Scientist: The target is a proteasome assembly chaperone 4 family protein from Phascolarctobacterium: MKSFVLASGELPYMISAYIILCGDDMIIVISGGEKEHVGAVALGSPRPSLENSKNISSNASLLCLLGHKDDILAREAALRLSRKYNKNVVVTVGIHIDRATGDDLKEVEKNFHVILNMIEDMMVAI

The starting binder is a nanobody: QVQLAESGGGLVQPGGSLRLSCSASGGSLPIQIMGWYRQAPGKQRELVASINLFLSPSTNYADSVKGRFTISRDNVEKRVYLEMNNLKPEDTAVYYCNAFTSTGGYWGQGTQVTVSS

The two are predicted to dock like this:
Amino acid sequence: MKSFVLASGELPYMISAYIILCGDDMIIVISGGEKEHVGAVALGSPRPSLENSKNISSNASLLCLLGHKDDILAREAALRLSRKYNKNVVVTVGIHIDRATGDDLKEVEKNFHVILNMIEDMMVAI
Amino acid sequence: QVQLAESGGGLVQPGGSLRLSCSASGGSLPIQIMGWYRQAPGKQRELVASINLFLSPSTNYADSVKGRFTISRDNVEKRVYLEMNNLKPEDTAVYYCNAFTSTGGYWGQGTQVTVSS
Repeated sequence: MKSFVLASGELPYMISAYIILCGDDMIIVISGGEKEHVGAVALGSPRPSLENSKNISSNASLLCLLGHKDDILAREAALRLSRKYNKNVVVTVGIHIDRATGDDLKEVEKNFHVILNMIEDMMVAI
Repeated sequence: QVQLAESGGGLVQPGGSLRLSCSASGGSLPIQIMGWYRQAPGKQRELVASINLFLSPSTNYADSVKGRFTISRDNVEKRVYLEMNNLKPEDTAVYYCNAFTSTGGYWGQGTQVTVSS
């Protein structure tokens, strides 16, 4: 299996992604903040759009382990990537900053969206 | 912006060897992935080998080159190599160096590798 490692931003707000290509499917671990962990897992499953069967849509199944914004972020990534590439995508997200402020969370969300853009740019090359 | 320069291509007989080199210059952001892609006439560009340089170093190879090609980096991390052994006619292509930073992907101009009797 091929694997890739990407990171966005700088400490303490760096977001890293470990991407494994499993045949046509993708498995992605997104980590950030002070301690590595898993807060949520999302499975994105592509399907034909109900509005137009030529377009791709997706569904997400979600498992929340710690209940922070990790579940929202995991779901967002799984839906976006599975729809875009018409692939099954598993995403785990674990991002933790002790006593995070609103500004800390904004920086984390910015870097999270940057990491998704970077994954997409890499996939164009493959 | 990152600029990539490939060298080491050429004409070689089947079973021969070549070493490709790619140097990176410019840009202020760390290079996170470097790799080699190839494109034969009338075919899509394909990944040959890549190396993760950031966080957790590791390598990838296309199935068609495993055991024959080796990607490596020098200690300074601004140059990568592709050692190509036991070359076959189907390895004939333009070989491109590629690098990724947080701002996206960058490509070299390519170097021709021709494997012919």

Where do they meet?

Colleague: Along the target's strand from Ser3 to Ala7, with Tyr18 nearby, and on its helix from Val114 to Ala125. Numbering is sequential along each chain, without an antibody scheme. Every structure and binding effect here comes from computation, not laboratory measurement.

Scientist: The first step is Ser56→His in CDR2, where serine grazes the target's Val5 and Tyr18. Is that a stronger or weaker candidate?

Colleague: Much weaker, the prediction says. No reliable binding arrangement emerges, perhaps because the ring is too bulky here.

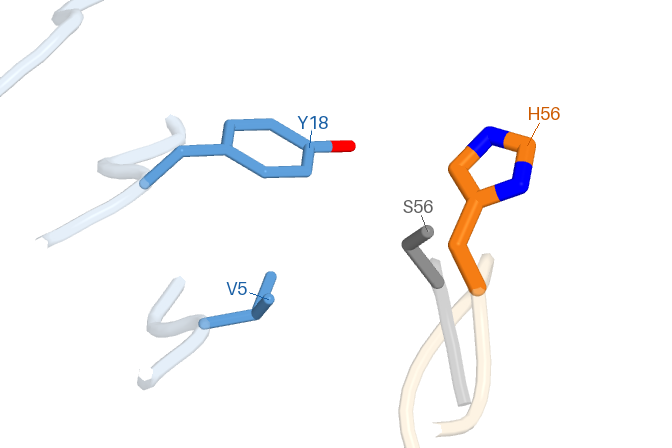
Ser56→His overlaid on the earlier pose near Val5 and Tyr18, with the old side chain gray, the new one orange and target residues blue. Here and below, any dashes link polar atoms that lie close in one sampled model; the text counts only contacts that most of the models share.

Scientist: Next come Ser58→Thr in CDR2 and Ser102→Gly in CDR3. Ser58 brushes the target's Ser3, and Ser102 rests against its Met118. How does that stack up against the running best?

Colleague: Far behind in predicted binding. Thr58 still brushes Ser3, while Gly102 only skims the target's Ala7, Val114 and Met118. Reduced packing may matter, but neither substitution is tested alone.

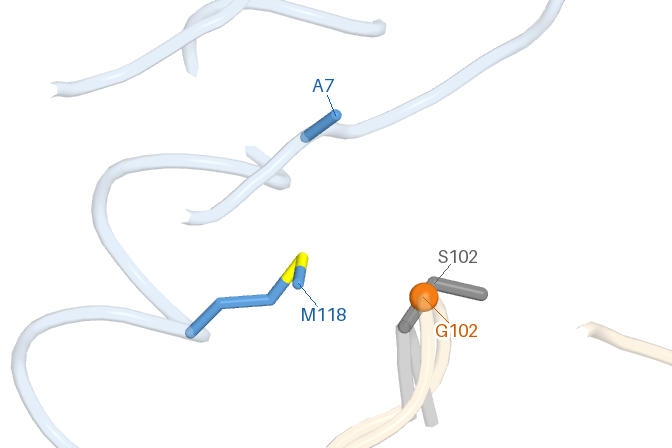
Ser102→Gly beside the target's Ala7 and Met118.

Scientist: CDR2's Ser50 lightly touches the target's Phe4. Would Ser50→Thr be preferred?

Colleague: No, the running best is predicted to bind better. Threonine packs against Phe4, but the binder's Asn52 loses its packing with Val5, and its Phe100 loses Ala125. The added methyl may nudge the binder out of place.

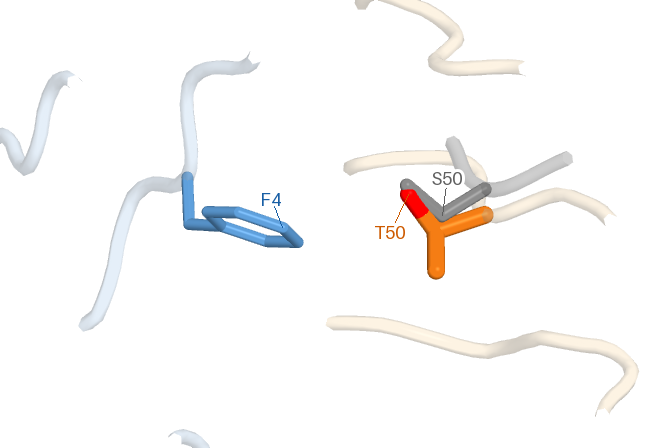
Ser50→Thr beside the target's Phe4.

Scientist: CDR3's Phe100 lies against Asp121, Met122 and Ala125 on the target's helix. How does Phe100→Tyr compare in affinity?

Colleague: It is predicted to fall far short, with no dependable placement. The extra hydroxyl may lack room or a hydrogen-bonding partner.

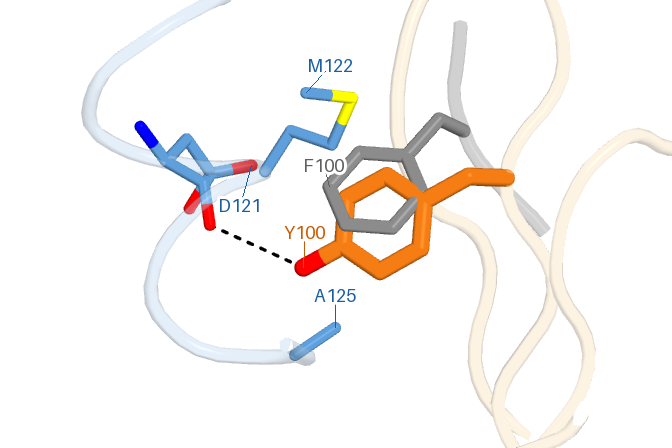
Phe100→Tyr with the target's Asp121, Met122 and Ala125.

Scientist: Now Phe100→Met at that helix contact, with Gln32→Ile in CDR1. Gln32 touches the target's Ala7 and hydrogen-bonds to its backbone. Stronger or weaker?

Colleague: Much weaker, it seems, and the modelled complex is uncertain. Isoleucine's side chain cannot hydrogen-bond and methionine is flexible, so either could contribute.

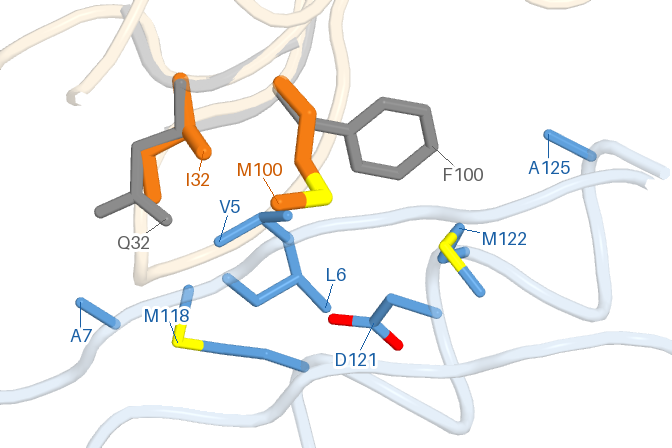
Gln32→Ile and Phe100→Met overlaid on the earlier pose, near the target's Ala7 and Met122.

Scientist: CDR2's Phe54 leans on the target's Ala7 and Met14, while Ser56 skims Val5 and Tyr18. Where does Phe54→Met with Ser56→Gly stand?

Colleague: Far behind the running best in the prediction, without a trustworthy fit. Losing the ring while adding a flexible glycine might loosen the loop.

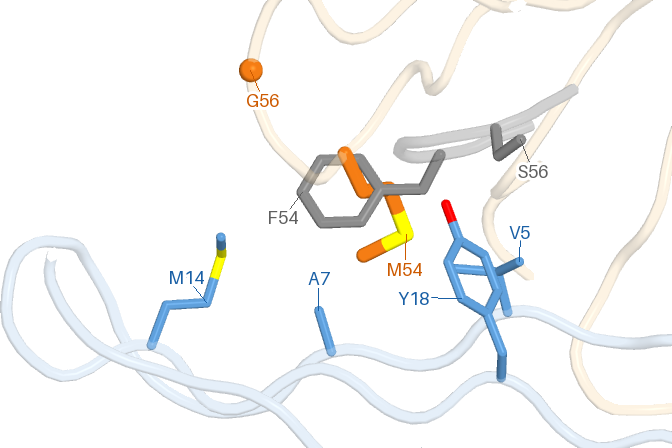
Phe54→Met and Ser56→Gly near the target's Val5, Ala7, Met14 and Tyr18.

Scientist: CDR1's Ile33 nestles against the target's Phe4 and Leu6. Would Ile33→Phe be preferred?

Colleague: No, they are predicted to bind about equally, so the running best stays. Phe33 contacts the target's Met122 instead. The binder's Tyr37 gains a hydrogen bond to Met122's backbone, and its Leu47 and Asn60 reach Phe4. However, Leu47 loses Lys2, and both Tyr37 and Phe100 lose Ala125. Gains and losses apparently cancel.

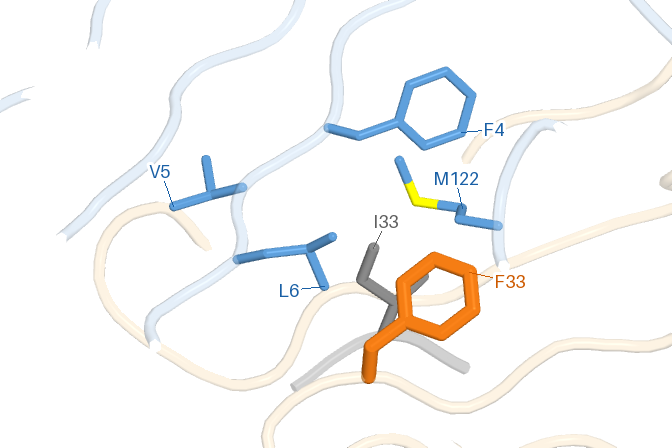
Ile33→Phe among the target's Phe4, Val5, Leu6 and Met122.

Scientist: Take Ile33→Thr at the same spot, plus Ser58→Ile, where serine just reaches the target's Ser3. How does the affinity compare?

Colleague: It is expected to fall well short, and the binder's position is unresolved. Threonine may be too small and polar for Phe4 and Leu6, though Ile58 could also matter.

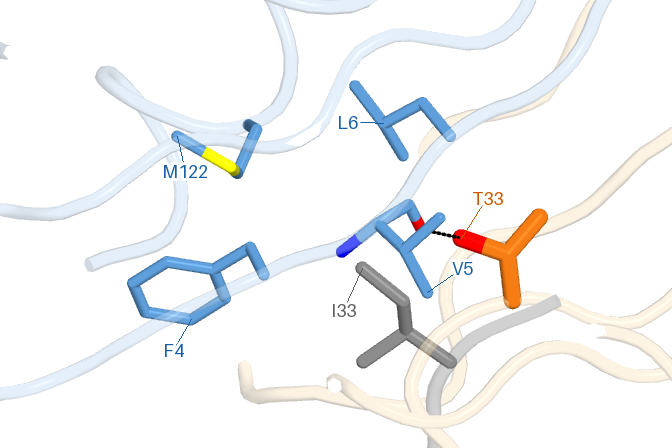
Ile33→Thr among the target's Phe4, Val5, Leu6 and Met122.

Scientist: And Ile33→Glu alone, replacing that contact with Phe4 and Leu6? Stronger or weaker?

Colleague: Much weaker, as modelled, with no convincing complex. Burying a charge among hydrophobic side chains is probably costly.

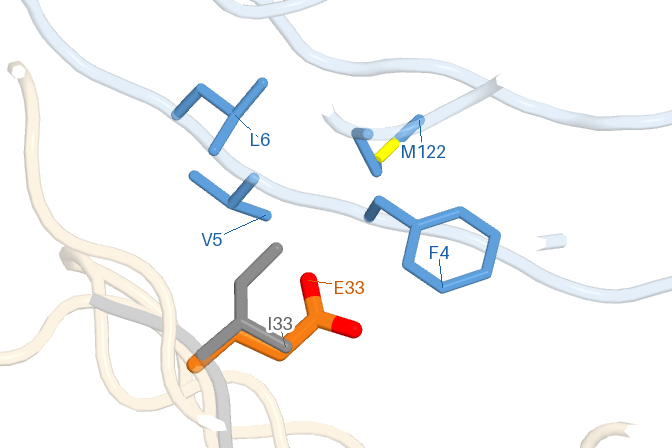
Ile33→Glu overlaid on the earlier pose, near the target's Phe4, Leu6 and Met122.

Scientist: How does Gln32→Thr stack up, given glutamine's hydrogen bond to the target's Ala7?

Colleague: Far behind in predicted binding, with the placement in doubt. Threonine is polar too, but may lack the reach or shape to preserve that contact.

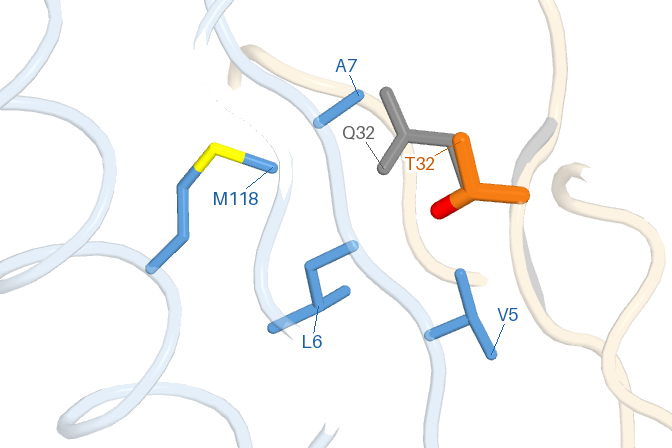
Gln32→Thr overlaid on the earlier pose, near the target's Leu6 and Ala7.

Scientist: CDR2's Asn52 hydrogen-bonds to the backbone of the target's Ser3 and Val5, and sits against Phe4 and Val5. Would Asn52→Lys, with Phe100→Lys at the helix contact, be preferred?

Colleague: No, the running best is predicted to bind far better, and the variant finds no credible fit. Lysine probably mimics neither asparagine's compact amide nor phenylalanine's nonpolar face, but their effects cannot be separated.

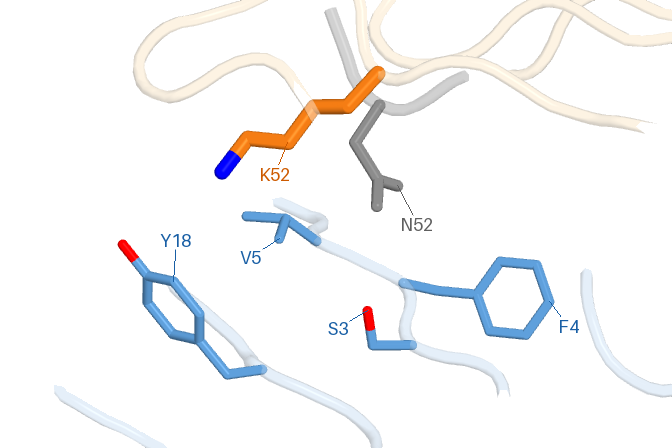
Asn52→Lys overlaid on the earlier pose, near the target's Ser3, Phe4, Val5 and Tyr18.

Scientist: Gln32 and Phe54 both touch the target's Ala7, and Phe54 also meets Met14. How does Gln32→Tyr with Phe54→Ile compare?

Colleague: Its predicted affinity falls far short, and its orientation is unclear. Either shape change could spoil the fit around Ala7.

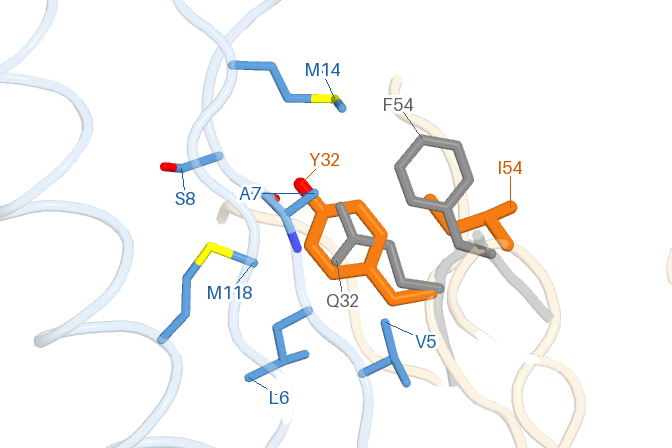
Gln32→Tyr and Phe54→Ile overlaid on the earlier pose, near the target's Ala7 and Met14.

Scientist: Ile33 covers the target's Phe4 and Leu6, and Ser50 grazes Phe4. Is Ile33→Val with Ser50→Glu stronger or weaker?

Colleague: Much weaker, by prediction, with no reliable docking. Valine may leave a gap, or glutamate may crowd Phe4 with a charge.

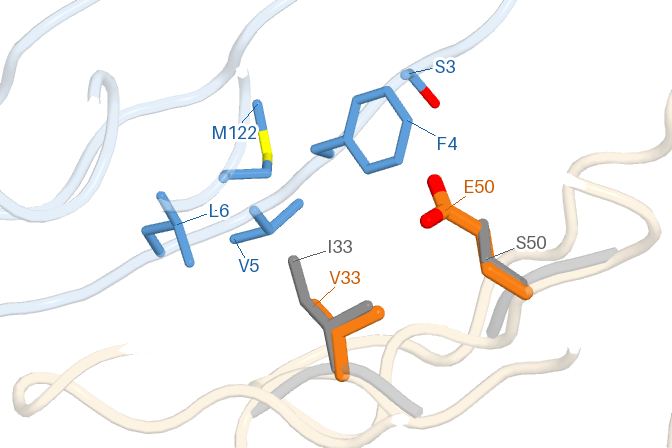
Ile33→Val and Ser50→Glu overlaid on the earlier pose, near the target's Phe4 and Leu6.

Scientist: Back to Ser56 and its faint contact with the target's Val5 and Tyr18. How does Ser56→Asp stack up?

Colleague: Ahead in predicted binding, so it becomes the running best. Asp56 packs against Tyr18 and hydrogen-bonds to it. A short carboxylate plausibly suits the tyrosine hydroxyl in a way histidine's ring does not.

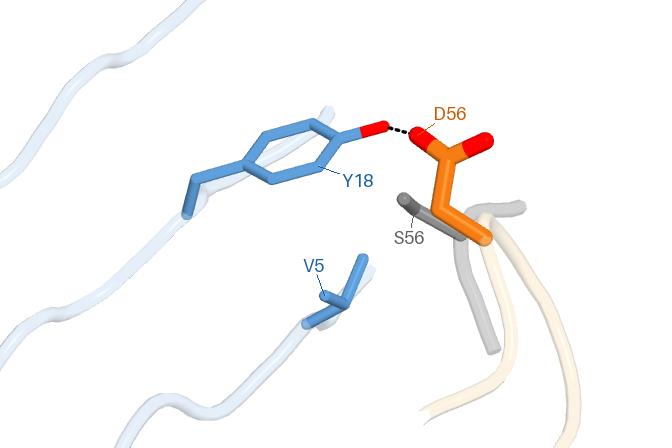
Ser56→Asp beside the target's Val5 and Tyr18.

Scientist: With Asp56 kept, consider Leu55→Ile in CDR2 and Phe100→Leu. Leu55 contacts the target's Val5, and Phe100 its Asp121, Met122 and Ala125. Would that be preferred?

Colleague: Yes, it is predicted to bind better, and both carry forward. Ile55 keeps Val5, Leu100 keeps Asp121 and Met122 but not Ala125, and the binder's Ile33 now reaches Met122 too. Compact leucine may let the helix sit closer, though Ile55 could deserve the credit.

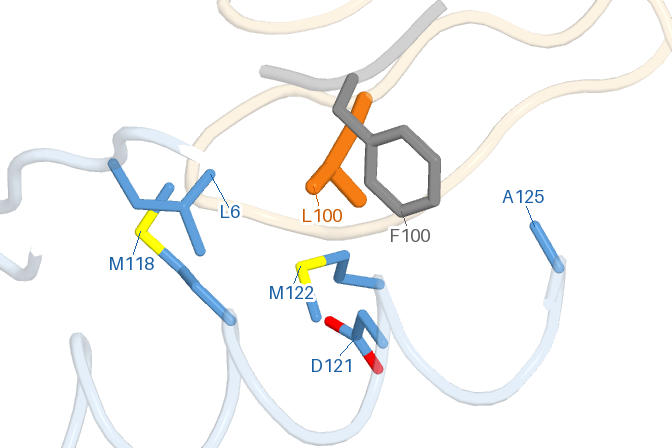
Phe100→Leu near the target's Leu6, Met118, Asp121, Met122 and Ala125.

Scientist: CDR3's Thr103 and Gly104 both brush the target's Asp121. How does Thr103→Asp with Gly104→His compare with this running best?

Colleague: It falls far short in predicted affinity, and no binding mode is well supported. Asp103 might repel Asp121, or the loop may need glycine's flexibility.

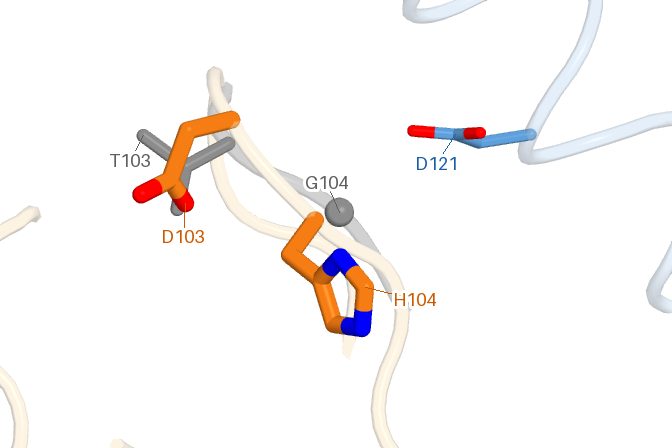
Thr103→Asp and Gly104→His beside the target's Asp121.

Scientist: Which design is best overall?

Colleague: The one with Leu55→Ile, Ser56→Asp and Phe100→Leu. It is predicted to bind far better than the start, with a confidently modelled interface: QVQLAESGGGLVQPGGSLRLSCSASGGSLPIQIMGWYRQAPGKQRELVASINLFIDPSTNYADSVKGRFTISRDNVEKRVYLEMNNLKPEDTAVYYCNALTSTGGYWGQGTQVTVSS

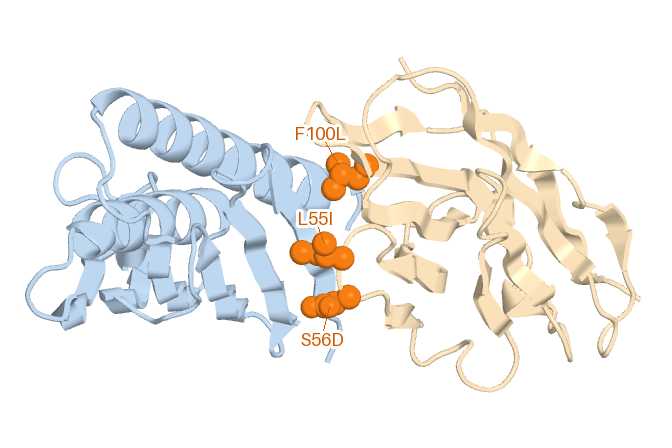
The final complex, with the target pale blue, the binder pale orange and the changed side chains as orange spheres.

Scientist: So what does this target want from a binder?

Colleague: The predictions favor hydrogen bonds along its strand, from the binder's Gln32 to Ala7, Asn52 to Ser3 and Val5, and Asn60 to Ser3, plus aspartate at binder position 56 for Tyr18. They favor a sizeable hydrophobe at 33, isoleucine or phenylalanine, and nonpolar Phe54 and Ile55 over the target's Ala7 and Val5.

Against the helix, they favor Leu100, tested only alongside Ile55, and keeping Ser102 by the target's Met118. The framework's Tyr37, Arg45 and Trp107 also meet the helix's end, and Leu47 meets Lys2, though none of these is varied.

They argue against charge at binder position 33, threonine at 32 or 50, histidine at 56 and tyrosine at 100. Paired substitutions give less certain warnings, including the one against acid beside the target's Asp121.